Designing a minibinder against epoxyqueuosine reductase QueH

The target is QueH from Actinomycetota, an enzyme that completes the modified tRNA base queuosine. The sequence used may be a single domain of it.

Target sequence: MQFHGDDKNGSGLVPSSRTPLLLHACCGPCSIEPVELLRREGFEPTICWTNPNIQPVAEHDRRLATLRAWAADVAHVDVIVAGDNRSAWETGVAPHGFDRAARCRACYALRLAEACRTARELGFTHISTTLAVSPYQLFETCGDVLAKTAAAYGLTPVWRDFRPYYPEATRTSRDLGMYRQNYCGCRFSAAEAAVERHEARDRRKAEREAAHAAASVAAAR

Starting binder, 67 residues: SKKKLIKKILKDKKKVSKLIEGFKEYKTFIDVVSKELAKAIKKNNFRKLLLIYYLLKFMLDEFEEEK

Here is the predicted structure of the unmutated complex.
């Protein structure tokens, strides 16, 4: 199983009691619970970062820096930065636009294929992803894509439902003072998040107006 | 004047390069968005119009943030 890096950050060594696993990570906060839970199952995660979907570049860099700091200072987990194929994202993912099902499937496929390639190159046999943590991700689609890409690379997928741990991940990330993003990563998801916030404000305004009208009717009686 | 402003912009080669790169990166996508905008207007689809508005705002803010 073992490999070693060509650089000083080689990370394939695992104590004999835990199985090495490459964990694709989408952000710092989303990694907190999966790392702990996978260790409890007998895995030793190494984080793989490949997220060409994150826009703008400054946001991408901020999320990566947040993850690196947490991985080094808190989790003590190695981080591998894999290929950043922004051109493939623009060619293969962006044309789906606001067709979220098609867009996010293509996006997961691009990222998880690169993570699987990295796992194969570095001698990992097991692959997982933090994409399952957020309730805003397409959980079944992500699981399907992970299974298919892992099979294509001869890897064992470790697919877990991390969604129940999202509230704890949220609380812990706030306690640690981590940067927390407010959209998945791409410009389409930023627009979708902005519309959702707009609609939430409209709902709250309507609820306040209905409550006020009900109170006025009650007082008149 | 316009001439004075244009001369200042061209003097900042880094800003000009960023504008060109930004335009290249989303030009093909602008064509797609234009078609979706026309469809949303024809169908009176306000939610789609709002999506397109926030998409364009995000992309314009990206240009400003790189200054």
């Amino acid at each position: 199983m073992q490999f070693h890096g060509d650089d000083k950050n080689g990370s394939g060594l695992v104590p004999s009691s835990r199985t090495p696993l490459l964990l694709h990570a989408c952000c710092g906060p989303c990694s907190i619970e999966p790392v702990e839970l996978l260790r409890r199952e007998g895995f030793e995660p190494t984080i793989c970062w490949t997220n060409p979907n994150i826009q703008p570049v400054a946001e991408h860099d901020r999320r990566l820096a947040t993850l690196r700091a947490w991985a080094a200072d808190v989790a003590h987990v190695d981080v591998i930065v894999a290929g950043d194929n922004r051109s493939a994202w623009e060619t293969g993912v962006a044309p789906h636009g606001f067709d979220r099902a098609a867009r996010c499937r293509a996006c997961y496929a691009l990222r998880l294929a690169e993570a699987c390639r990295t796992a194969r190159e570095l001698g990992f046999t097991h692959i997982s992803t933090t994409l399952a943590v957020s309730p805003y991700q397409l959980f079944e689609t992500c699981g399907d894509v992970l299974a298919k890409t892992a099979a294509a690379y001869g890897l064992t997928p470790v697919w877990r439902d991390f969604r129940p741990y999202y509230p704890e991940a949220t609380r812990t990330s706030r306690d640690l003072g981590m940067y927390r993003q407010n959209y998945c990563g791409c410009r389409f998801s930023a627009a979708e998040a902005a519309v959702e916030r707009h609609e939430a404000r409209d709902r709250r305004k309507a609820e306040r107006e209905a409550a006020h009208a009900a109170a006025s009717v009650a007082a008149a009686r | 004047s316009k001439k004075k402003l244009i001369k200042k912009i061209l003097k900042d080669k880094k800003k000009v390069s960023k504008l060109i790169e930004g335009f290249k990166e989303y030009k093909t996508f602008i064509d797609v968005v234009s078609k979706e905008l026309a469809k949303a207007i024809k169908k009176n689809n306000f939610r789609k119009l709002l999506l397109i508005y926030y998409l364009l705002k995000f992309m314009l803010d990206e240009f400003e943030e790189e200054k």

The site combines a target helix, running through Arg187, Phe188, Ala191, Val195 and His198, with nearby surface around Pro56, Glu90, Pro95 and Phe98. The starting binder meets it mainly with its third helix. All structures here are models, and every verdict on binding is a prediction drawn from them, not a measurement. Each mutant carries one swap and is compared with the working design, the best so far.

1. Q: What happens when we change Tyr54 to Asp in the binder's third helix? A: Predicted affinity decreases. The tyrosine lies against target Ala191, Ala194, Val195 and His198, and hydrogen-bonds to the histidine. Aspartate reaches only the alanines, although binder Tyr26 and Phe29 pick up target Glu90 and Arg187, respectively. A likely cost is placing a charge, which prefers water, against nonpolar methyl groups.

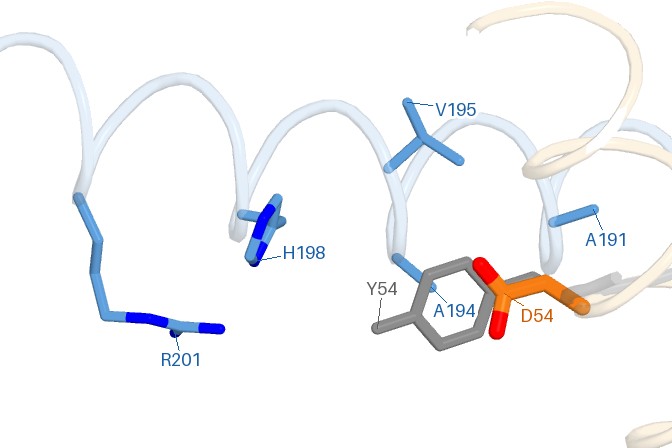
Tyr54 to Asp near target Ala191, Ala194, Val195 and His198, with the old side chain gray, the new one orange and target residues blue. Only one of the repeated predictions is pictured each time, with dashes for its possible hydrogen bonds; the text counts only contacts that most of the models share.

2. Q: How about Glu65 to Asp, near the binder's C-terminus? A: Predicted affinity hardly moves. Glutamate only grazes target Pro56, and the shorter aspartate has no lasting contact. There seems to be little to lose here, and Glu65 stays.

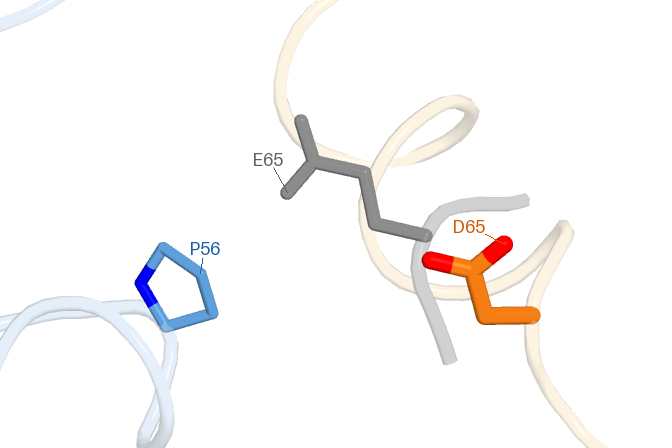
Glu65 to Asp beside target Pro56.

3. Q: What does Tyr54 to Ala do? A: It leaves predicted affinity about the same. Alanine touches only target Ala191, giving up the other packing and the His198 hydrogen bond. This suggests that aspartate suffered more from what it brought than from the missing ring. With no gain, we keep tyrosine.

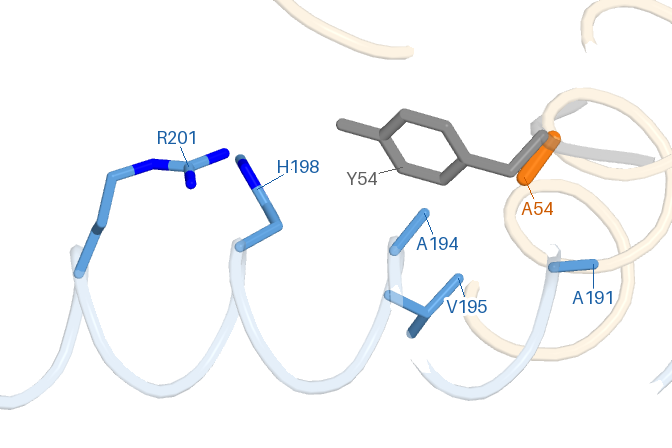
Tyr54 to Ala facing target Ala191, Ala194, Val195 and His198.

4. Q: Suppose we change Met59 to Phe, also in the third helix? A: Predicted affinity increases sharply. Both side chains rest on target Arg187, but a flat aromatic ring may offer arginine a better surface than flexible methionine does. The binder's second helix also engages, with Glu25 and Tyr26 meeting target Glu90, and Phe29 meeting Arg187. Some of these contacts appeared with Asp54 too, so they are unlikely to be the whole explanation. This mutant becomes the working design.

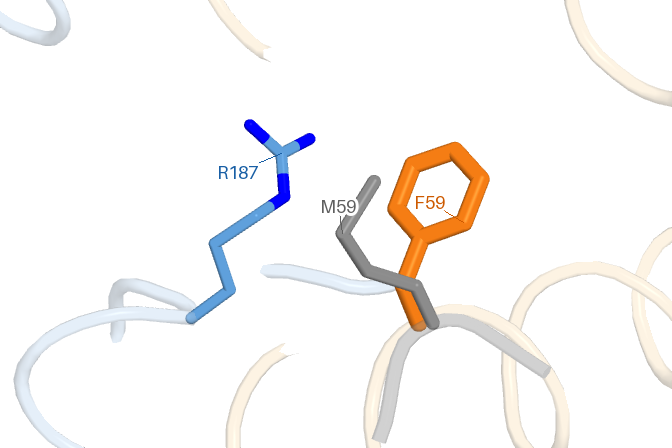
Met59 to Phe against target Arg187.

5. Q: What comes of Thr28 to Pro, in the second helix? A: An increase in predicted affinity. Threonine touches only target Pro95, whereas proline also covers Glu90 and Thr91, while binder Glu25 loses its packing on Glu90. A more hydrophobic side chain may fit this patch better. Pro28 joins Phe59 in the working design.

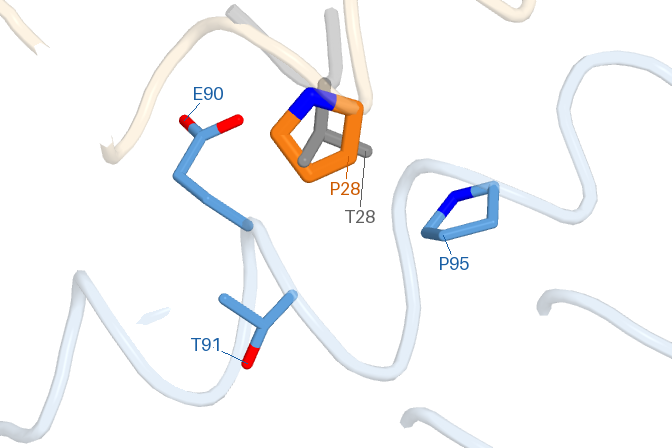
Thr28 to Pro beside target Glu90, Thr91 and Pro95.

6. Q: And if we reverse a charge in that helix, Glu25 to Lys? A: Predicted affinity decreases. Glutamate brushes target Ser87 and Glu90, and lysine brushes only Glu90. We might expect opposite charges to help, but no salt bridge forms, and such faint contacts do not explain the decrease. Glu25 remains.

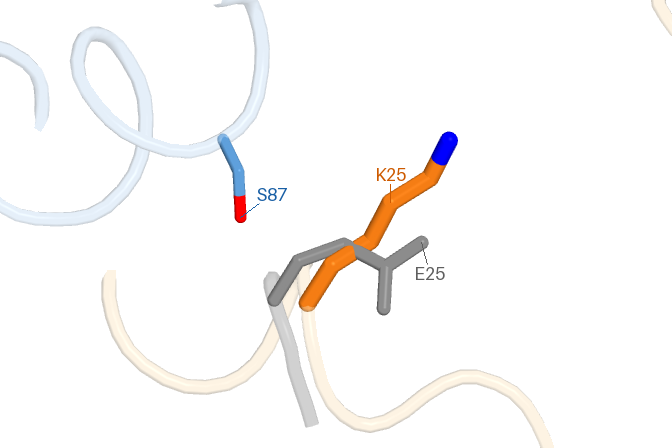
Glu25 to Lys near target Ser87.

7. Q: How does Phe59 to Asp fare? A: The swap lowers predicted affinity. Aspartate replaces the ring's packing with a salt bridge to target Arg187. Meanwhile binder Pro28 loses target Glu90 and Thr91, and binder Leu50 loses His198. Charged groups must shed water to pair, so the bridge may not repay the lost packing. We keep Phe59.

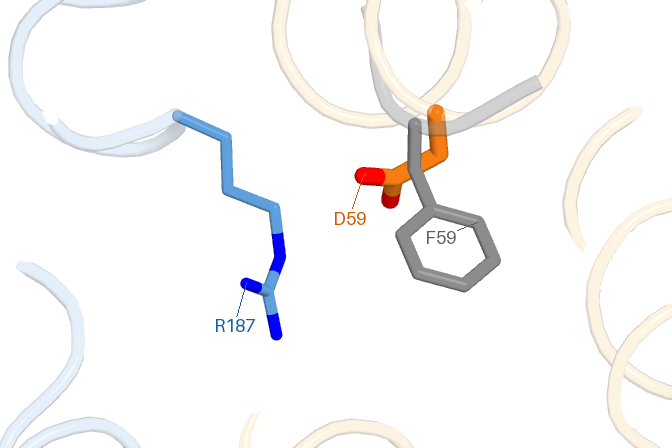
Phe59 to Asp next to target Arg187.

8. Q: What follows from Leu55 to Phe, in the third helix? A: A steep decrease in predicted affinity. Phenylalanine has the same target partners as leucine: Phe98, Arg187 and Phe188. Binder Leu51 gains Ala191, but Pro28 comes away from Glu90 and Thr91, and Phe29 from Phe188. The ring probably fits this space poorly and displaces the second helix. Leucine stays.

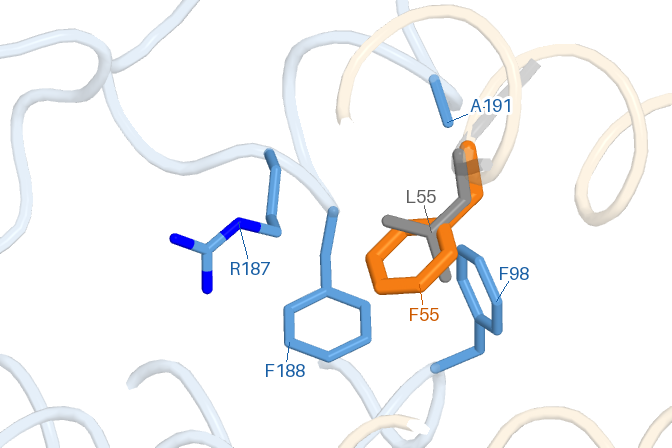
Leu55 to Phe among target Phe98, Arg187, Phe188 and Ala191.

9. Q: What about Val32 to Ile, in the second helix? A: Predicted affinity is essentially unchanged. Valine contacts target Pro95, Gly97 and Phe188. Isoleucine, though larger, keeps only Pro95, and binder Leu50 loses Val195. Either branched hydrophobic residue appears adequate, and the working design retains valine.

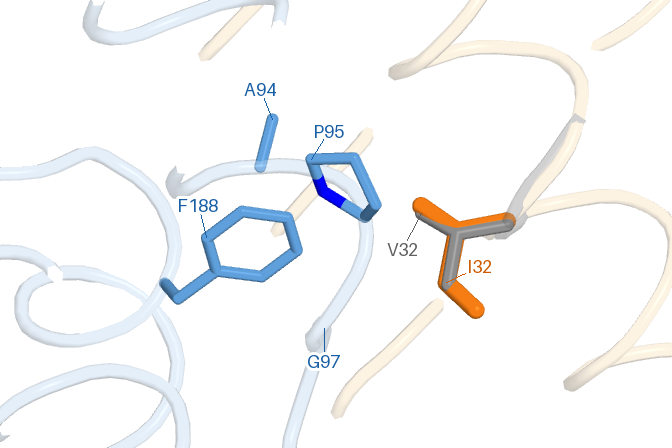
Val32 to Ile near target Ala94, Pro95, Gly97 and Phe188.

10. Q: Where does Pro28 to Tyr take us? A: To about the same predicted affinity. Tyrosine keeps target Thr91 and Pro95 but gives up Glu90, which binder Glu25 now touches again. Since two such different rings serve equally, nonpolar surface may matter more here than proline's rigid backbone. Pro28 is kept.

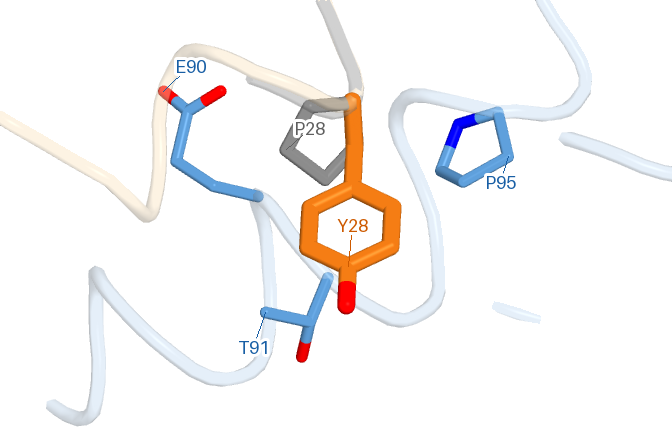
Pro28 to Tyr beside target Glu90, Thr91 and Pro95.

11. Q: What is the effect of Tyr54 to Met? A: Predicted affinity decreases greatly. Methionine keeps target Ala191 and Ala194 but loses Val195 and the His198 hydrogen bond, and binder Leu50 also parts from His198. Yet alanine gave up that bond without penalty, albeit in the starting design. The lost contacts therefore do not fully explain so large a drop. Tyr54 stays.

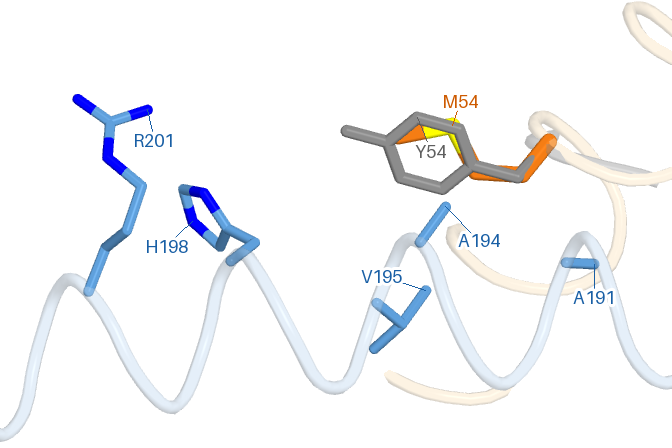
Tyr54 to Met facing target Ala191, Ala194, Val195 and His198.

12. Q: How does the binder take Leu55 to His? A: Its predicted affinity decreases. Histidine keeps target Phe98, Arg187 and Phe188 and adds a hydrogen bond to Arg187. Binder Glu62 gains a salt bridge to target Arg86, while Glu25 and Leu51 gain packing on Glu90 and Ala191, respectively. However, Pro28 and Phe29 lose the same contacts as with Phe55. A flat ring, polar or not, seems to fit less well than leucine, which we retain.

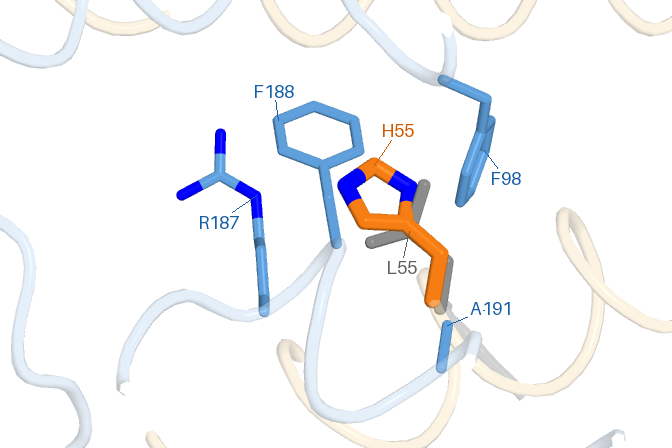
Leu55 to His among target Phe98, Arg187, Phe188 and Ala191.

13. Q: What if we add a hydroxyl in the second helix, Phe29 to Tyr? A: The result is a large decrease in predicted affinity. Tyrosine still packs against target Arg187 and Phe188, reaches Glu90 and Ala94, and hydrogen-bonds to Glu90 and Arg187. But binder Pro28 loses Glu90 and Thr91, and Lys48 loses Phe98. Accommodating the hydroxyl may shift the binder at a cost the new bonds cannot cover. Phe29 remains.

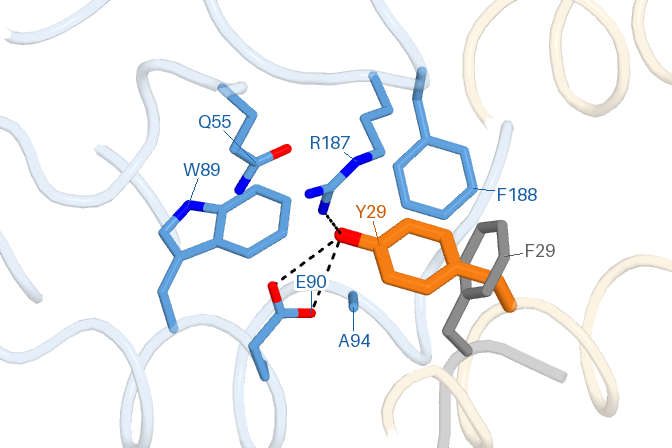
Phe29 to Tyr near target Glu90, Ala94, Arg187 and Phe188.

14. Q: What does Leu51 to Ala do in the third helix? A: Predicted affinity holds about level. Leucine spans target Phe98, Glu192 and Val195, while alanine keeps only Phe98, and binder Pro28 slips off Thr91. Leucine's extra reach apparently contributes little, but removing it gains nothing, so it stays.

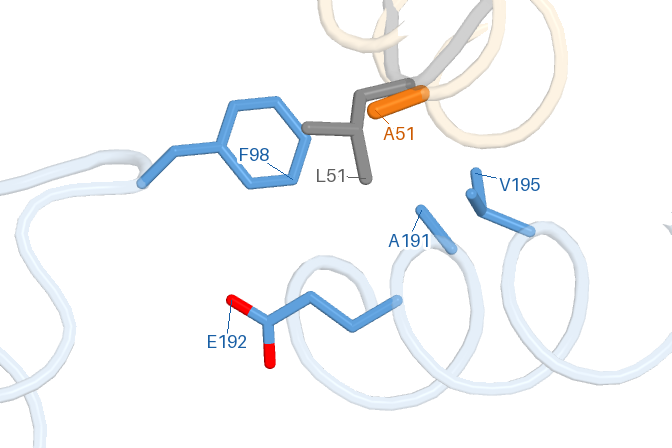
Leu51 to Ala near target Phe98, Ala191, Glu192 and Val195.

15. Q: And its neighbor, Leu50 to Arg? A: There is no clear change in predicted affinity. Arginine lies on target Val195 and His198 as leucine does, probably using the hydrocarbon part of its side chain. Binder Tyr54 loses its hydrogen bond to His198, and Pro28 its contact with Thr91, at no evident net cost. We keep leucine.

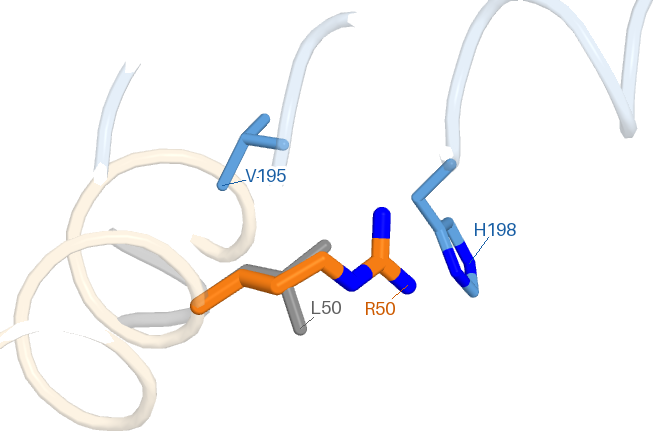
Leu50 to Arg beside target Val195 and His198.

The best design overall carries Met59 to Phe and Thr28 to Pro. Its predicted affinity is far above that of the start, and its interface is modeled with confidence.

Final binder: SKKKLIKKILKDKKKVSKLIEGFKEYKPFIDVVSKELAKAIKKNNFRKLLLIYYLLKFFLDEFEEEK

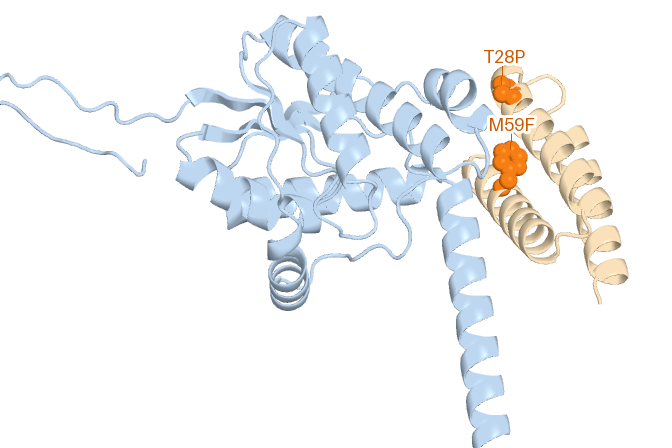
The final complex, with the target pale blue, the binder pale orange and the side chains that differ from the start as orange spheres.

So what does this target want? The predictions favor well-fitted nonpolar packing around target Arg187, Phe188 and Phe98, supplied by phenylalanine at binder positions 29 and 59 and leucine at 55. They favor proline or tyrosine at binder position 28, over target Thr91 and Pro95. Tyr54 suits the target helix around Ala191, although alanine matched it in the starting design. Binder Phe58, spread across target Pro56, Tyr183 and Arg187, and the salt bridges from binder Arg47 to Glu199 and Glu62 to Arg187 also belong to the modeled interface, but no swap tests them.

Binder positions 32, 50, 51 and 65 tolerate the swaps tried. The predictions disfavor aspartate at 54 or 59, methionine at 54, an aromatic ring at 55, tyrosine at 29 and lysine at 25. Here, a new hydrogen bond or salt bridge does not appear to make up for disturbed packing.